Researcher: Which surface of the target, an archaeal PhoU domain-containing protein, does this nanobody cover? Here are the sequences, each numbered sequentially rather than by an antibody scheme.

Target: MKSSETEIVLIADEKELKRHISKISKEMPHLNGILRDIEKVVTFSCSIAYDLEKRMREMDEKDEDSALCTRLKLARTLAYNSATSAAAIISLLAEYIKDKSAKVDGDYY

Starting nanobody: QVQLQESGGGLVQAGGSLRLSCAASGSTSSAAAVTWYRQAPGKQREWVATMFMLDKKDYASSVEGRFTLSRDNAKNTVYLQMNSLKPEDTAVYYCNLRKGNNEYWGQGTQVTVSS

In silico complex, binder last:
Amino acid sequence: MKSSETEIVLIADEKELKRHISKISKEMPHLNGILRDIEKVVTFSCSIAYDLEKRMREMDEKDEDSALCTRLKLARTLAYNSATSAAAIISLLAEYIKDKSAKVDGDYY
Amino acid sequence: QVQLQESGGGLVQAGGSLRLSCAASGSTSSAAAVTWYRQAPGKQREWVATMFMLDKKDYASSVEGRFTLSRDNAKNTVYLQMNSLKPEDTAVYYCNLRKGNNEYWGQGTQVTVSS
Repeated sequence: MKSSETEIVLIADEKELKRHISKISKEMPHLNGILRDIEKVVTFSCSIAYDLEKRMREMDEKDEDSALCTRLKLARTLAYNSATSAAAIISLLAEYIKDKSAKVDGDYY
Repeated sequence: QVQLQESGGGLVQAGGSLRLSCAASGSTSSAAAVTWYRQAPGKQREWVATMFMLDKKDYASSVEGRFTLSRDNAKNTVYLQMNSLKPEDTAVYYCNLRKGNNEYWGQGTQVTVSS
């Protein structure tokens, strides 16, 4: 029953990612090193998946090694899963900041 | 489960424009890519364009420069802006969403370009 946590990754573009990180960085400056590392994981993992997707399309158009294509599909999926997992960290921190700003009494849980 | 709903198709004269929408509902967090395909009668389904996380975009050579992908985060919707439409763009357009190991498909929207 924790559907809100599974739906907290809403990173649509690079500007939105940077905007969320900037907001967290202002509220929690001691996390800047971690935030920078998380941003790198998201961007590098997306880039890997993007490059794999283009490479696989080129293979499909010519001659394909089906065993290699299958492995590249798995690698692409793993790269995107890494990116979405790292982006979820940003969403958790953003939700905490939103909850902190809205709180009057303390605990929500 | 994810549900996809395409919209925005219709009849348009050559040279005209249409904007297709692919609206996603359900558990869409972790979605990695949204892809547009099209299928004309009697033809194989053709890849058109893919929107990835962080606005990475890729287009088929037949549509590059004429079609543009965009995203509205608040609505969980990906758009395909189709400009300078040609009769050969006539097809049913489908959106596909990849999340984890799963793919989800919409029902399609008809685009007809008259000469």

Modeller: It covers a helical face bearing Cys46, Tyr50, Glu53, Arg57, Arg76 and Tyr80, plus the loop around Ala12. All structures and binding effects here are inferred by computation, not observed.

Researcher: In the binder, CDR2's Phe52 lies against target Tyr50, Glu53 and Tyr80, and CDR3's Arg98 against target Arg76. What do Phe52→Trp and Arg98→Asn do?

Modeller: The mutant is a comparable predicted binder, so the start remains the running best. Trp52 adds target Ala49, and Asn98 meets Tyr80. A like-charge pairing disappears, without net benefit.

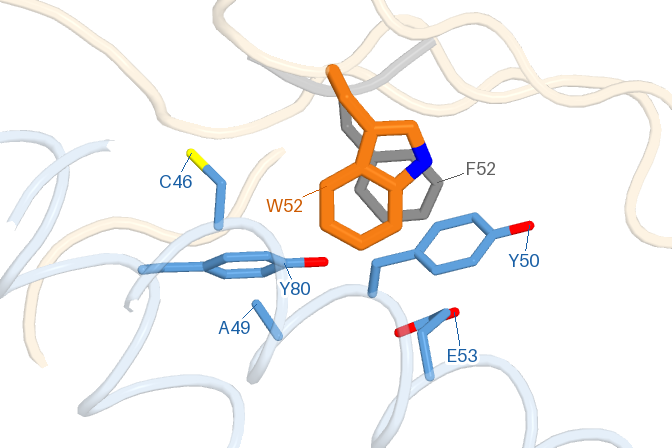
Phe52→Trp near target Ala49, Tyr50 and Tyr80, with the old side chain gray, the new orange and target residues blue. Dashes in these pictures mark polar contacts in a single prediction; a bond that most other predictions lack is treated as absent in the text.

Researcher: Ala33 in CDR1 has no consistent target contact. What about Ala33→Met?

Modeller: Predicted binding hardly changes, and alanine stays. Methionine reaches target Glu53 and Tyr80, but extra contact alone is evidently insufficient.

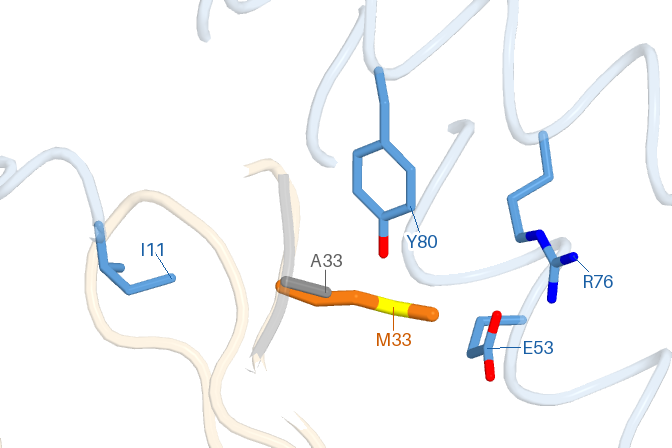
Ala33→Met near target Glu53, Arg76 and Tyr80.

Researcher: And Gly100→Ile, where CDR3 grazes target Thr77 and Asn81?

Modeller: That is a poorer predicted binder and is dropped. No reliable pose emerges, so contacts cannot explain it; a branched side chain may constrain the loop.

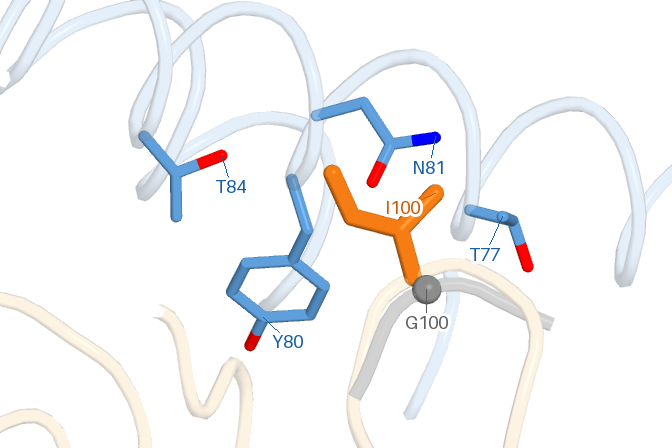
Gly100→Ile, overlaid on the earlier pose, near target Thr77 and Asn81.

Researcher: Asp58 in CDR2 touches target Lys54 and forms a salt bridge with Arg57. What if Asp58→Pro accompanies Arg98→Ser, at the position facing target Arg76?

Modeller: They give an equivalent predicted binder, and neither is kept. Pro58 rests on target Tyr50, Glu53 and Lys54, while Ser98 only brushes Tyr80. New packing and less repulsion may offset the lost salt bridge.

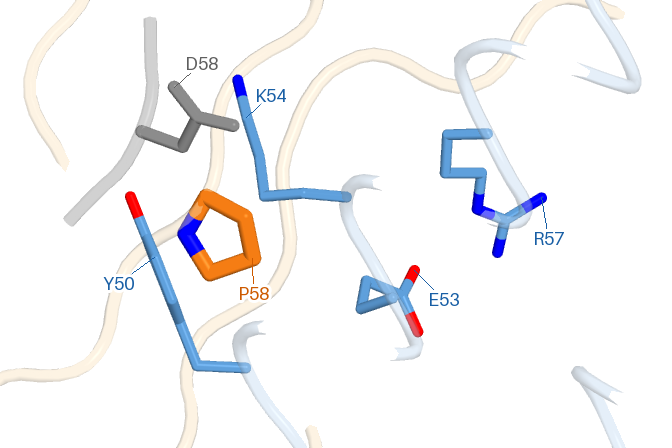
Asp58→Pro near target Tyr50, Glu53, Lys54 and Arg57.

Researcher: At those same positions, how about Asp58→Ile with Arg98→Gln?

Modeller: This is a better predicted binder and becomes the running best. Ile58 lies against target Tyr50, Glu53 and Lys54, and Gln98 hydrogen-bonds to Arg76. Binder Tyr37 and Thr50 gain hydrogen bonds to target Arg57 and Glu53, respectively. Nonpolar packing and replacing repulsion with a hydrogen bond could both help, but neither mutation is isolated.

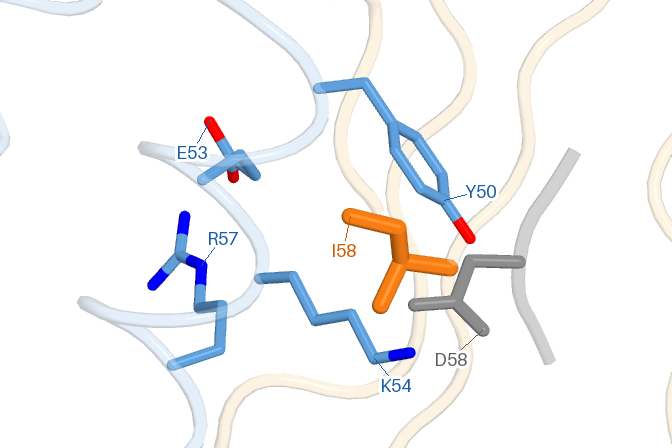
Asp58→Ile near target Tyr50, Glu53, Lys54 and Arg57.

Researcher: CDR1's Ala31 skims target Leu10 and Thr84, while Phe52 now touches target Ala49, Tyr50, Glu53 and Tyr80. What of Ala31→Gln with Phe52→Met?

Modeller: The pair makes a better predicted binder, and both are carried forward. Met52 keeps those contacts and adds target Arg76, and the backbones of binder Gln31 and Met53 hydrogen-bond to target Tyr80. Flexible methionine may let the loops settle closer, though the credit cannot be divided.

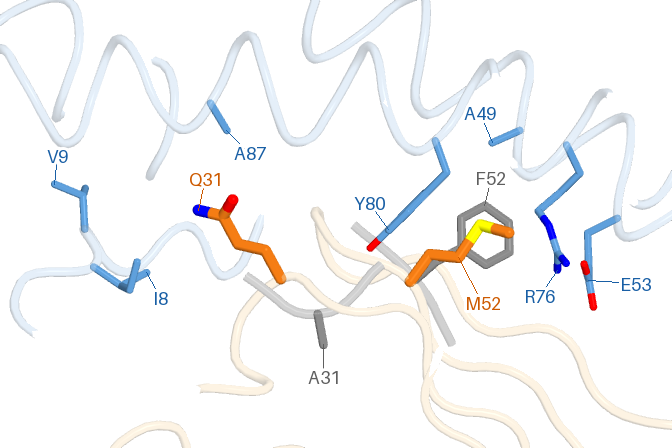
Phe52→Met and Ala31→Gln near target Ile8, Ala49, Arg76 and Tyr80.

Researcher: Leu54 in CDR2 nestles among target Ile11, Asp13, Leu17, Val42, Thr43 and Cys46. What does Leu54→His do?

Modeller: It yields a far poorer predicted binder, so leucine stays. Histidine hydrogen-bonds to the target loop's backbone, but the pose moves, and both backbone bonds to target Tyr80 vanish. A polar ring probably suits this largely nonpolar pocket badly.

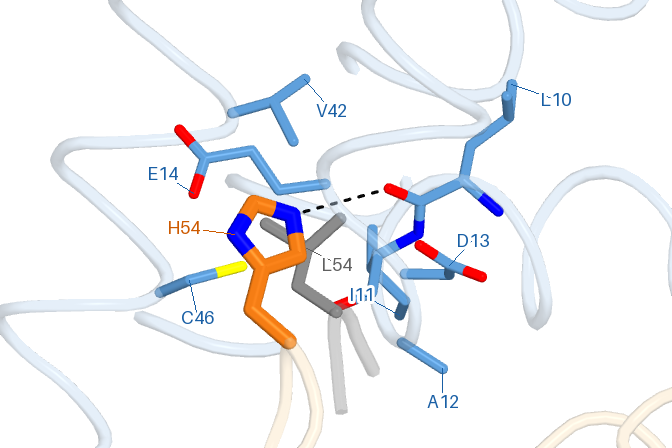
Leu54→His near target Ile11, Ala12, Glu14 and Cys46.

Researcher: Neighbouring Met53 touches target Tyr80, Ala83 and Thr84, besides its backbone bond. And Met53→Pro?

Modeller: This mutant is a much poorer predicted binder and is discarded. The nanobody shifts, leaving proline against target Cys46 and Tyr80 without that bond. Proline lacks both an amide hydrogen and methionine's reach, and either could matter.

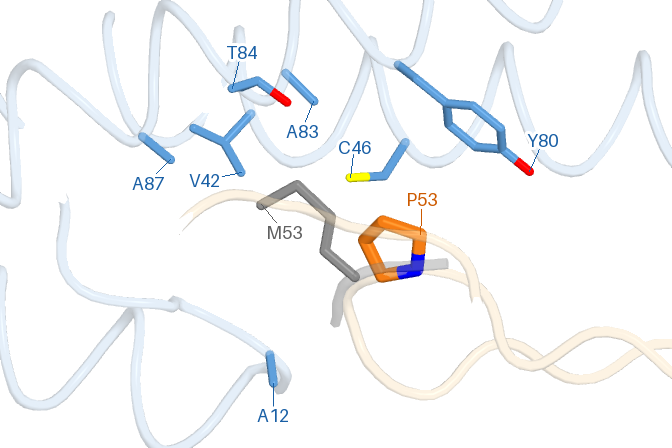
Met53→Pro near target Cys46, Tyr80, Ala83 and Thr84.

Researcher: Ala33 now touches target Tyr80. How does Ala33→Met fare in this setting?

Modeller: Here it gives a better predicted binder, the new running best. Met33 rests on target Arg76 and Tyr80, although binder Gln98 loses its bond to Arg76. Since this mutation was neutral earlier, the intervening changes probably let it fit more usefully.

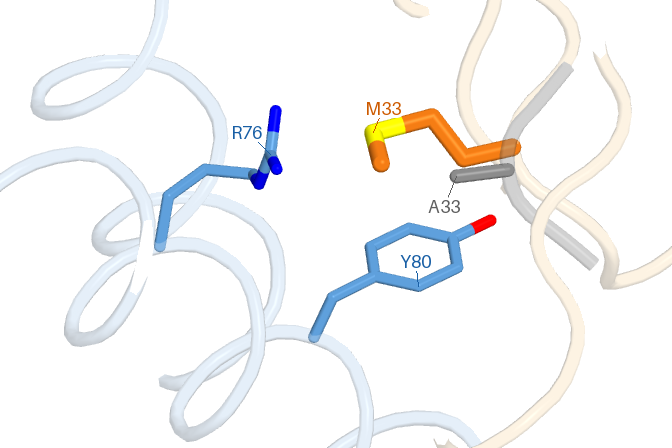
Ala33→Met near target Arg76 and Tyr80.

Researcher: Leu54 now touches target Asp13, Glu14, Thr43 and Cys46, pairing backbones with Ala12. Ile58 touches target Tyr50, Glu53 and Lys54. What about Leu54→Asn with Ile58→Thr?

Modeller: The result is a far poorer predicted binder, and neither is adopted. Asn54 gains a bond to the backbone of target Glu14 but leaves Thr43 and Cys46, whereas Thr58 keeps isoleucine's partners. That suggests position 54 is responsible, without proving it.

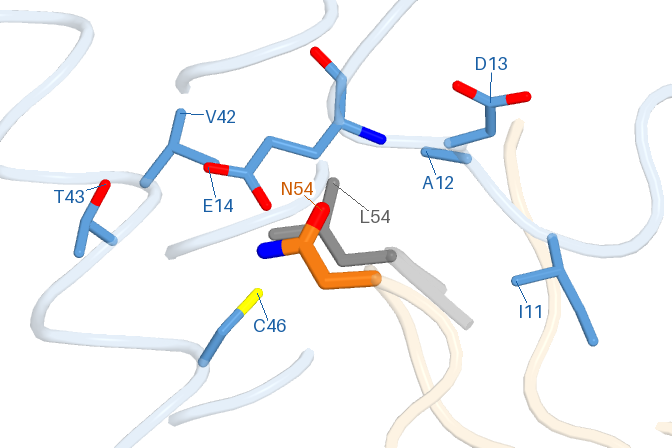
Leu54→Asn near target Ala12, Glu14, Thr43 and Cys46.

Researcher: Take Ile58 on that same patch, and Gly100, still grazing target Thr77 and Asn81. What do Ile58→Phe and Gly100→Trp give?

Modeller: A poorer predicted binder, so the running best stands. Trp100 reaches target Asn81, Thr84 and Ser85, but Phe58 loses Lys54, and binder Thr50 stops packing against target Glu53. Either bulky ring could disturb the fit.

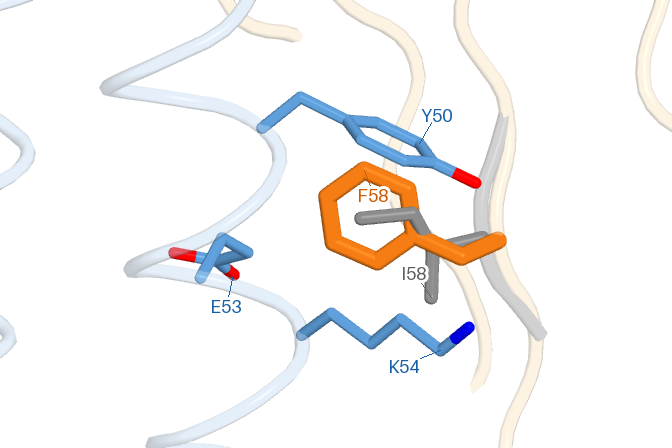
Ile58→Phe near target Tyr50, Glu53 and Lys54.

Researcher: And Gly100→Arg, beside target Thr77 and Asn81?

Modeller: The mutant is a similar predicted binder; glycine stays. Arginine also scarcely meets those residues, perhaps pointing into solvent, so size alone is no obstacle here.

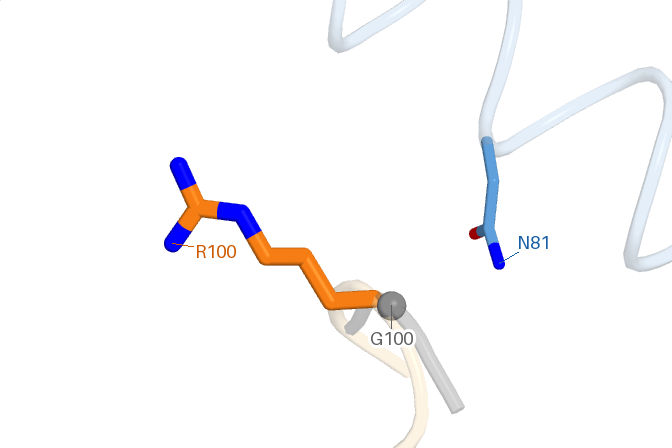
Gly100→Arg near target Asn81.

Researcher: What about Leu54→Gln in the pocket by target Cys46, with Ile58→Ser on the Tyr50 patch?

Modeller: Together they make a poorer predicted binder and are set aside. Gln54 retains the backbone bond to target Ala12 but none of leucine's packing, and Ser58 only skims its patch. Lost nonpolar contact is a plausible cause.

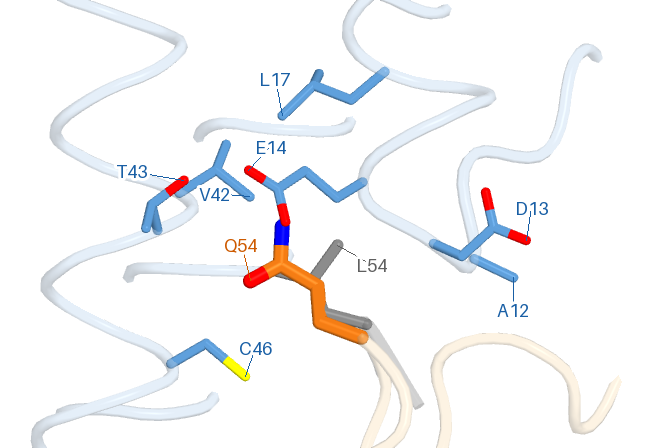
Leu54→Gln near target Ala12, Thr43 and Cys46.

Researcher: What if Ile58→Ser comes alone, at target Tyr50, Glu53 and Lys54?

Modeller: It is about as good a predicted binder, and isoleucine stays. Serine makes little contact, so this packing seems dispensable, which points to Leu54→Gln as the cause of the previous loss.

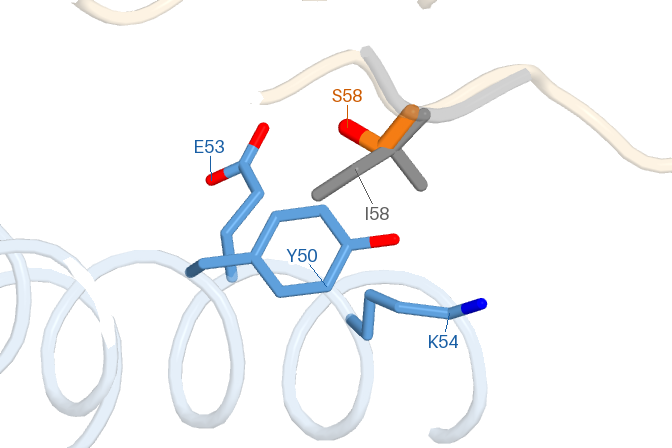
Ile58→Ser near target Tyr50, Glu53 and Lys54.

Researcher: Met33 lies against target Arg76 and Tyr80. How about Met33→Gln?

Modeller: Glutamine makes a poorer predicted binder and is not kept. It has the same partners, though binder Met53 loses target Ala83 and binder Asp55 approaches the like-charged target Asp13. A polar amide may suit the tyrosine ring less than methionine does.

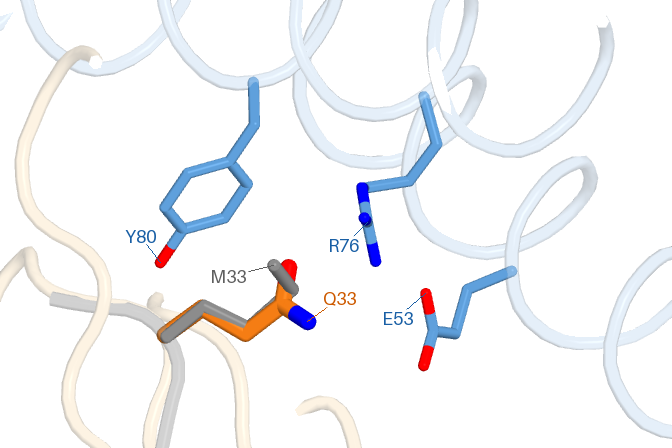
Met33→Gln near target Arg76 and Tyr80.

Researcher: CDR1's Ala32 just brushes target Tyr80, and Ile58 touches target Tyr50, Glu53 and Lys54. What follows from Ala32→Ile with Ile58→Glu?

Modeller: A much poorer predicted binder, also dropped. There is no dependable pose to interpret. Crowding at position 32 or repulsion from target Glu53 are only possibilities.

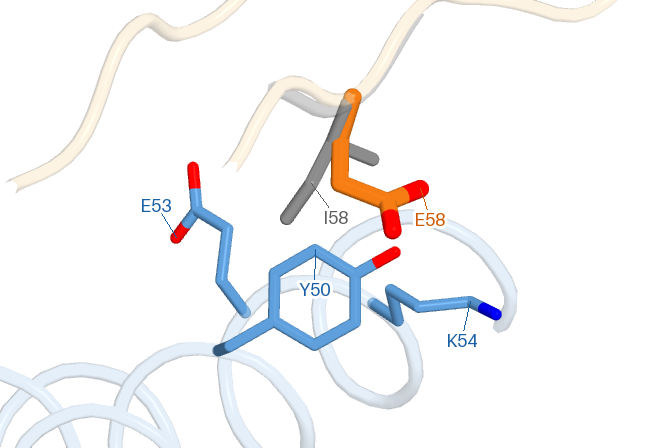
Ile58→Glu, overlaid on the earlier pose, near target Tyr50, Glu53 and Lys54.

Researcher: And Ile58→Phe by itself, on that patch?

Modeller: It is a poorer predicted binder, so isoleucine remains. Again the ring misses target Lys54, and binder Thr50 loses its packing on target Glu53. Binder Gln98 also loses a hydrogen bond to target Thr77. The ring seems too bulky, and could account for the earlier loss alongside Trp100.

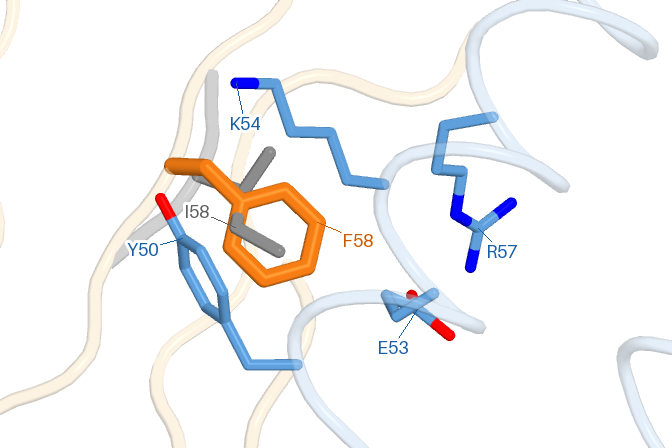
Ile58→Phe near target Tyr50, Glu53, Lys54 and Arg57.

Researcher: What does Ile58→Pro do against those residues?

Modeller: Predicted binding is essentially level, and the running best is unchanged. Proline keeps target Tyr50, Glu53 and Lys54, consistent with a site that accepts compact side chains.

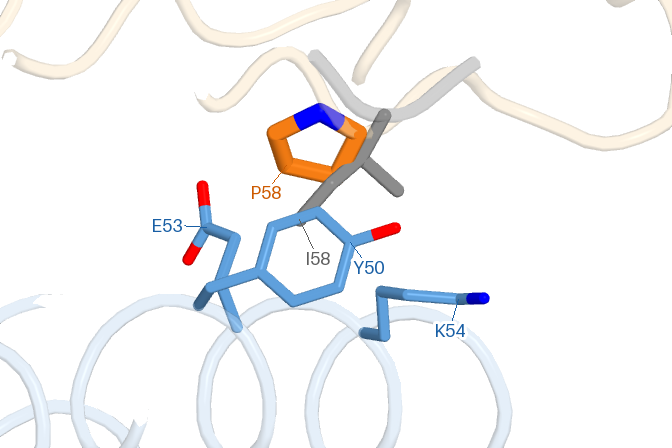
Ile58→Pro near target Tyr50, Glu53 and Lys54.

Researcher: And Leu54→Pro, by target Ala12 and Cys46, with Ile58→Val on the Tyr50 patch?

Modeller: That mutant is a far poorer predicted binder and is not retained. Val58 preserves isoleucine's contacts, whereas Pro54 loses target Thr43 and the backbone bond to Ala12. Proline, unable to donate that kind of bond, is the likelier cause, though it is not isolated.

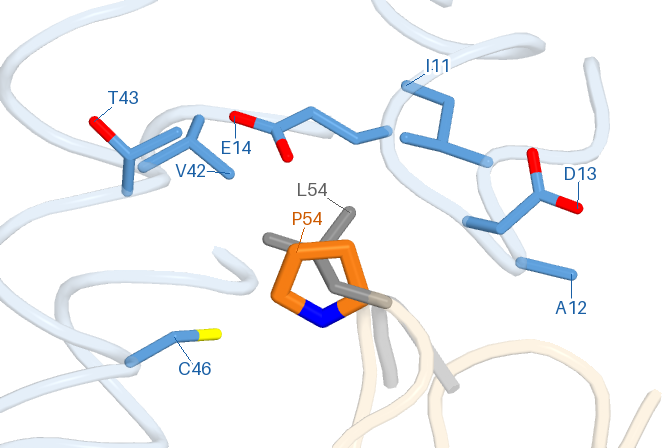
Leu54→Pro near target Ala12, Thr43 and Cys46.

Researcher: Which design is best overall?

Modeller: The one carrying Ala31→Gln, Ala33→Met, Phe52→Met, Asp58→Ile and Arg98→Gln. It is a far better predicted binder than the start, with a confidently modelled interface.

Its sequence: QVQLQESGGGLVQAGGSLRLSCAASGSTSSQAMVTWYRQAPGKQREWVATMMMLDKKIYASSVEGRFTLSRDNAKNTVYLQMNSLKPEDTAVYYCNLQKGNNEYWGQGTQVTVSS

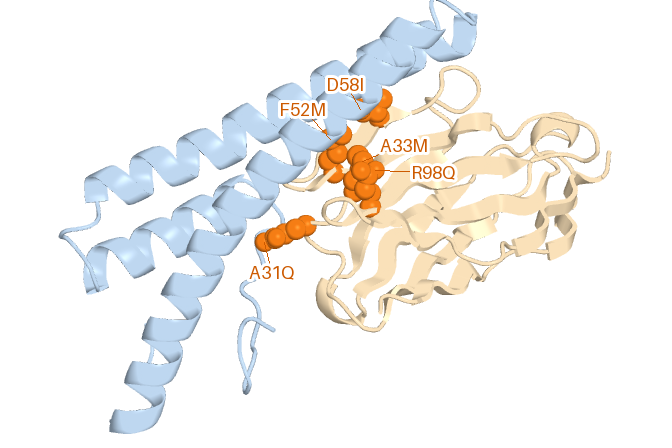
The final complex, target pale blue and binder pale orange, with side chains changed from the start as orange spheres.

Researcher: What does this target want from a binder?

Modeller: The predictions favor flexible nonpolar side chains around target Tyr80, supplied by binder Met33, Met52 and Met53, with backbone hydrogen bonds from positions 31 and 53. They favor leucine at binder position 54, against target Thr43 and Cys46 and pairing backbones with Ala12. Binder position 58 accepts isoleucine, proline or serine, and neutral Gln98 avoids placing a positive charge beside target Arg76.

In the binder, they disfavor proline at 53, polar residues or probably proline at 54, glutamine at 33, phenylalanine at 58 and isoleucine at 100. Additional hydrogen bonds do not appear to compensate for disturbing the packing at position 54.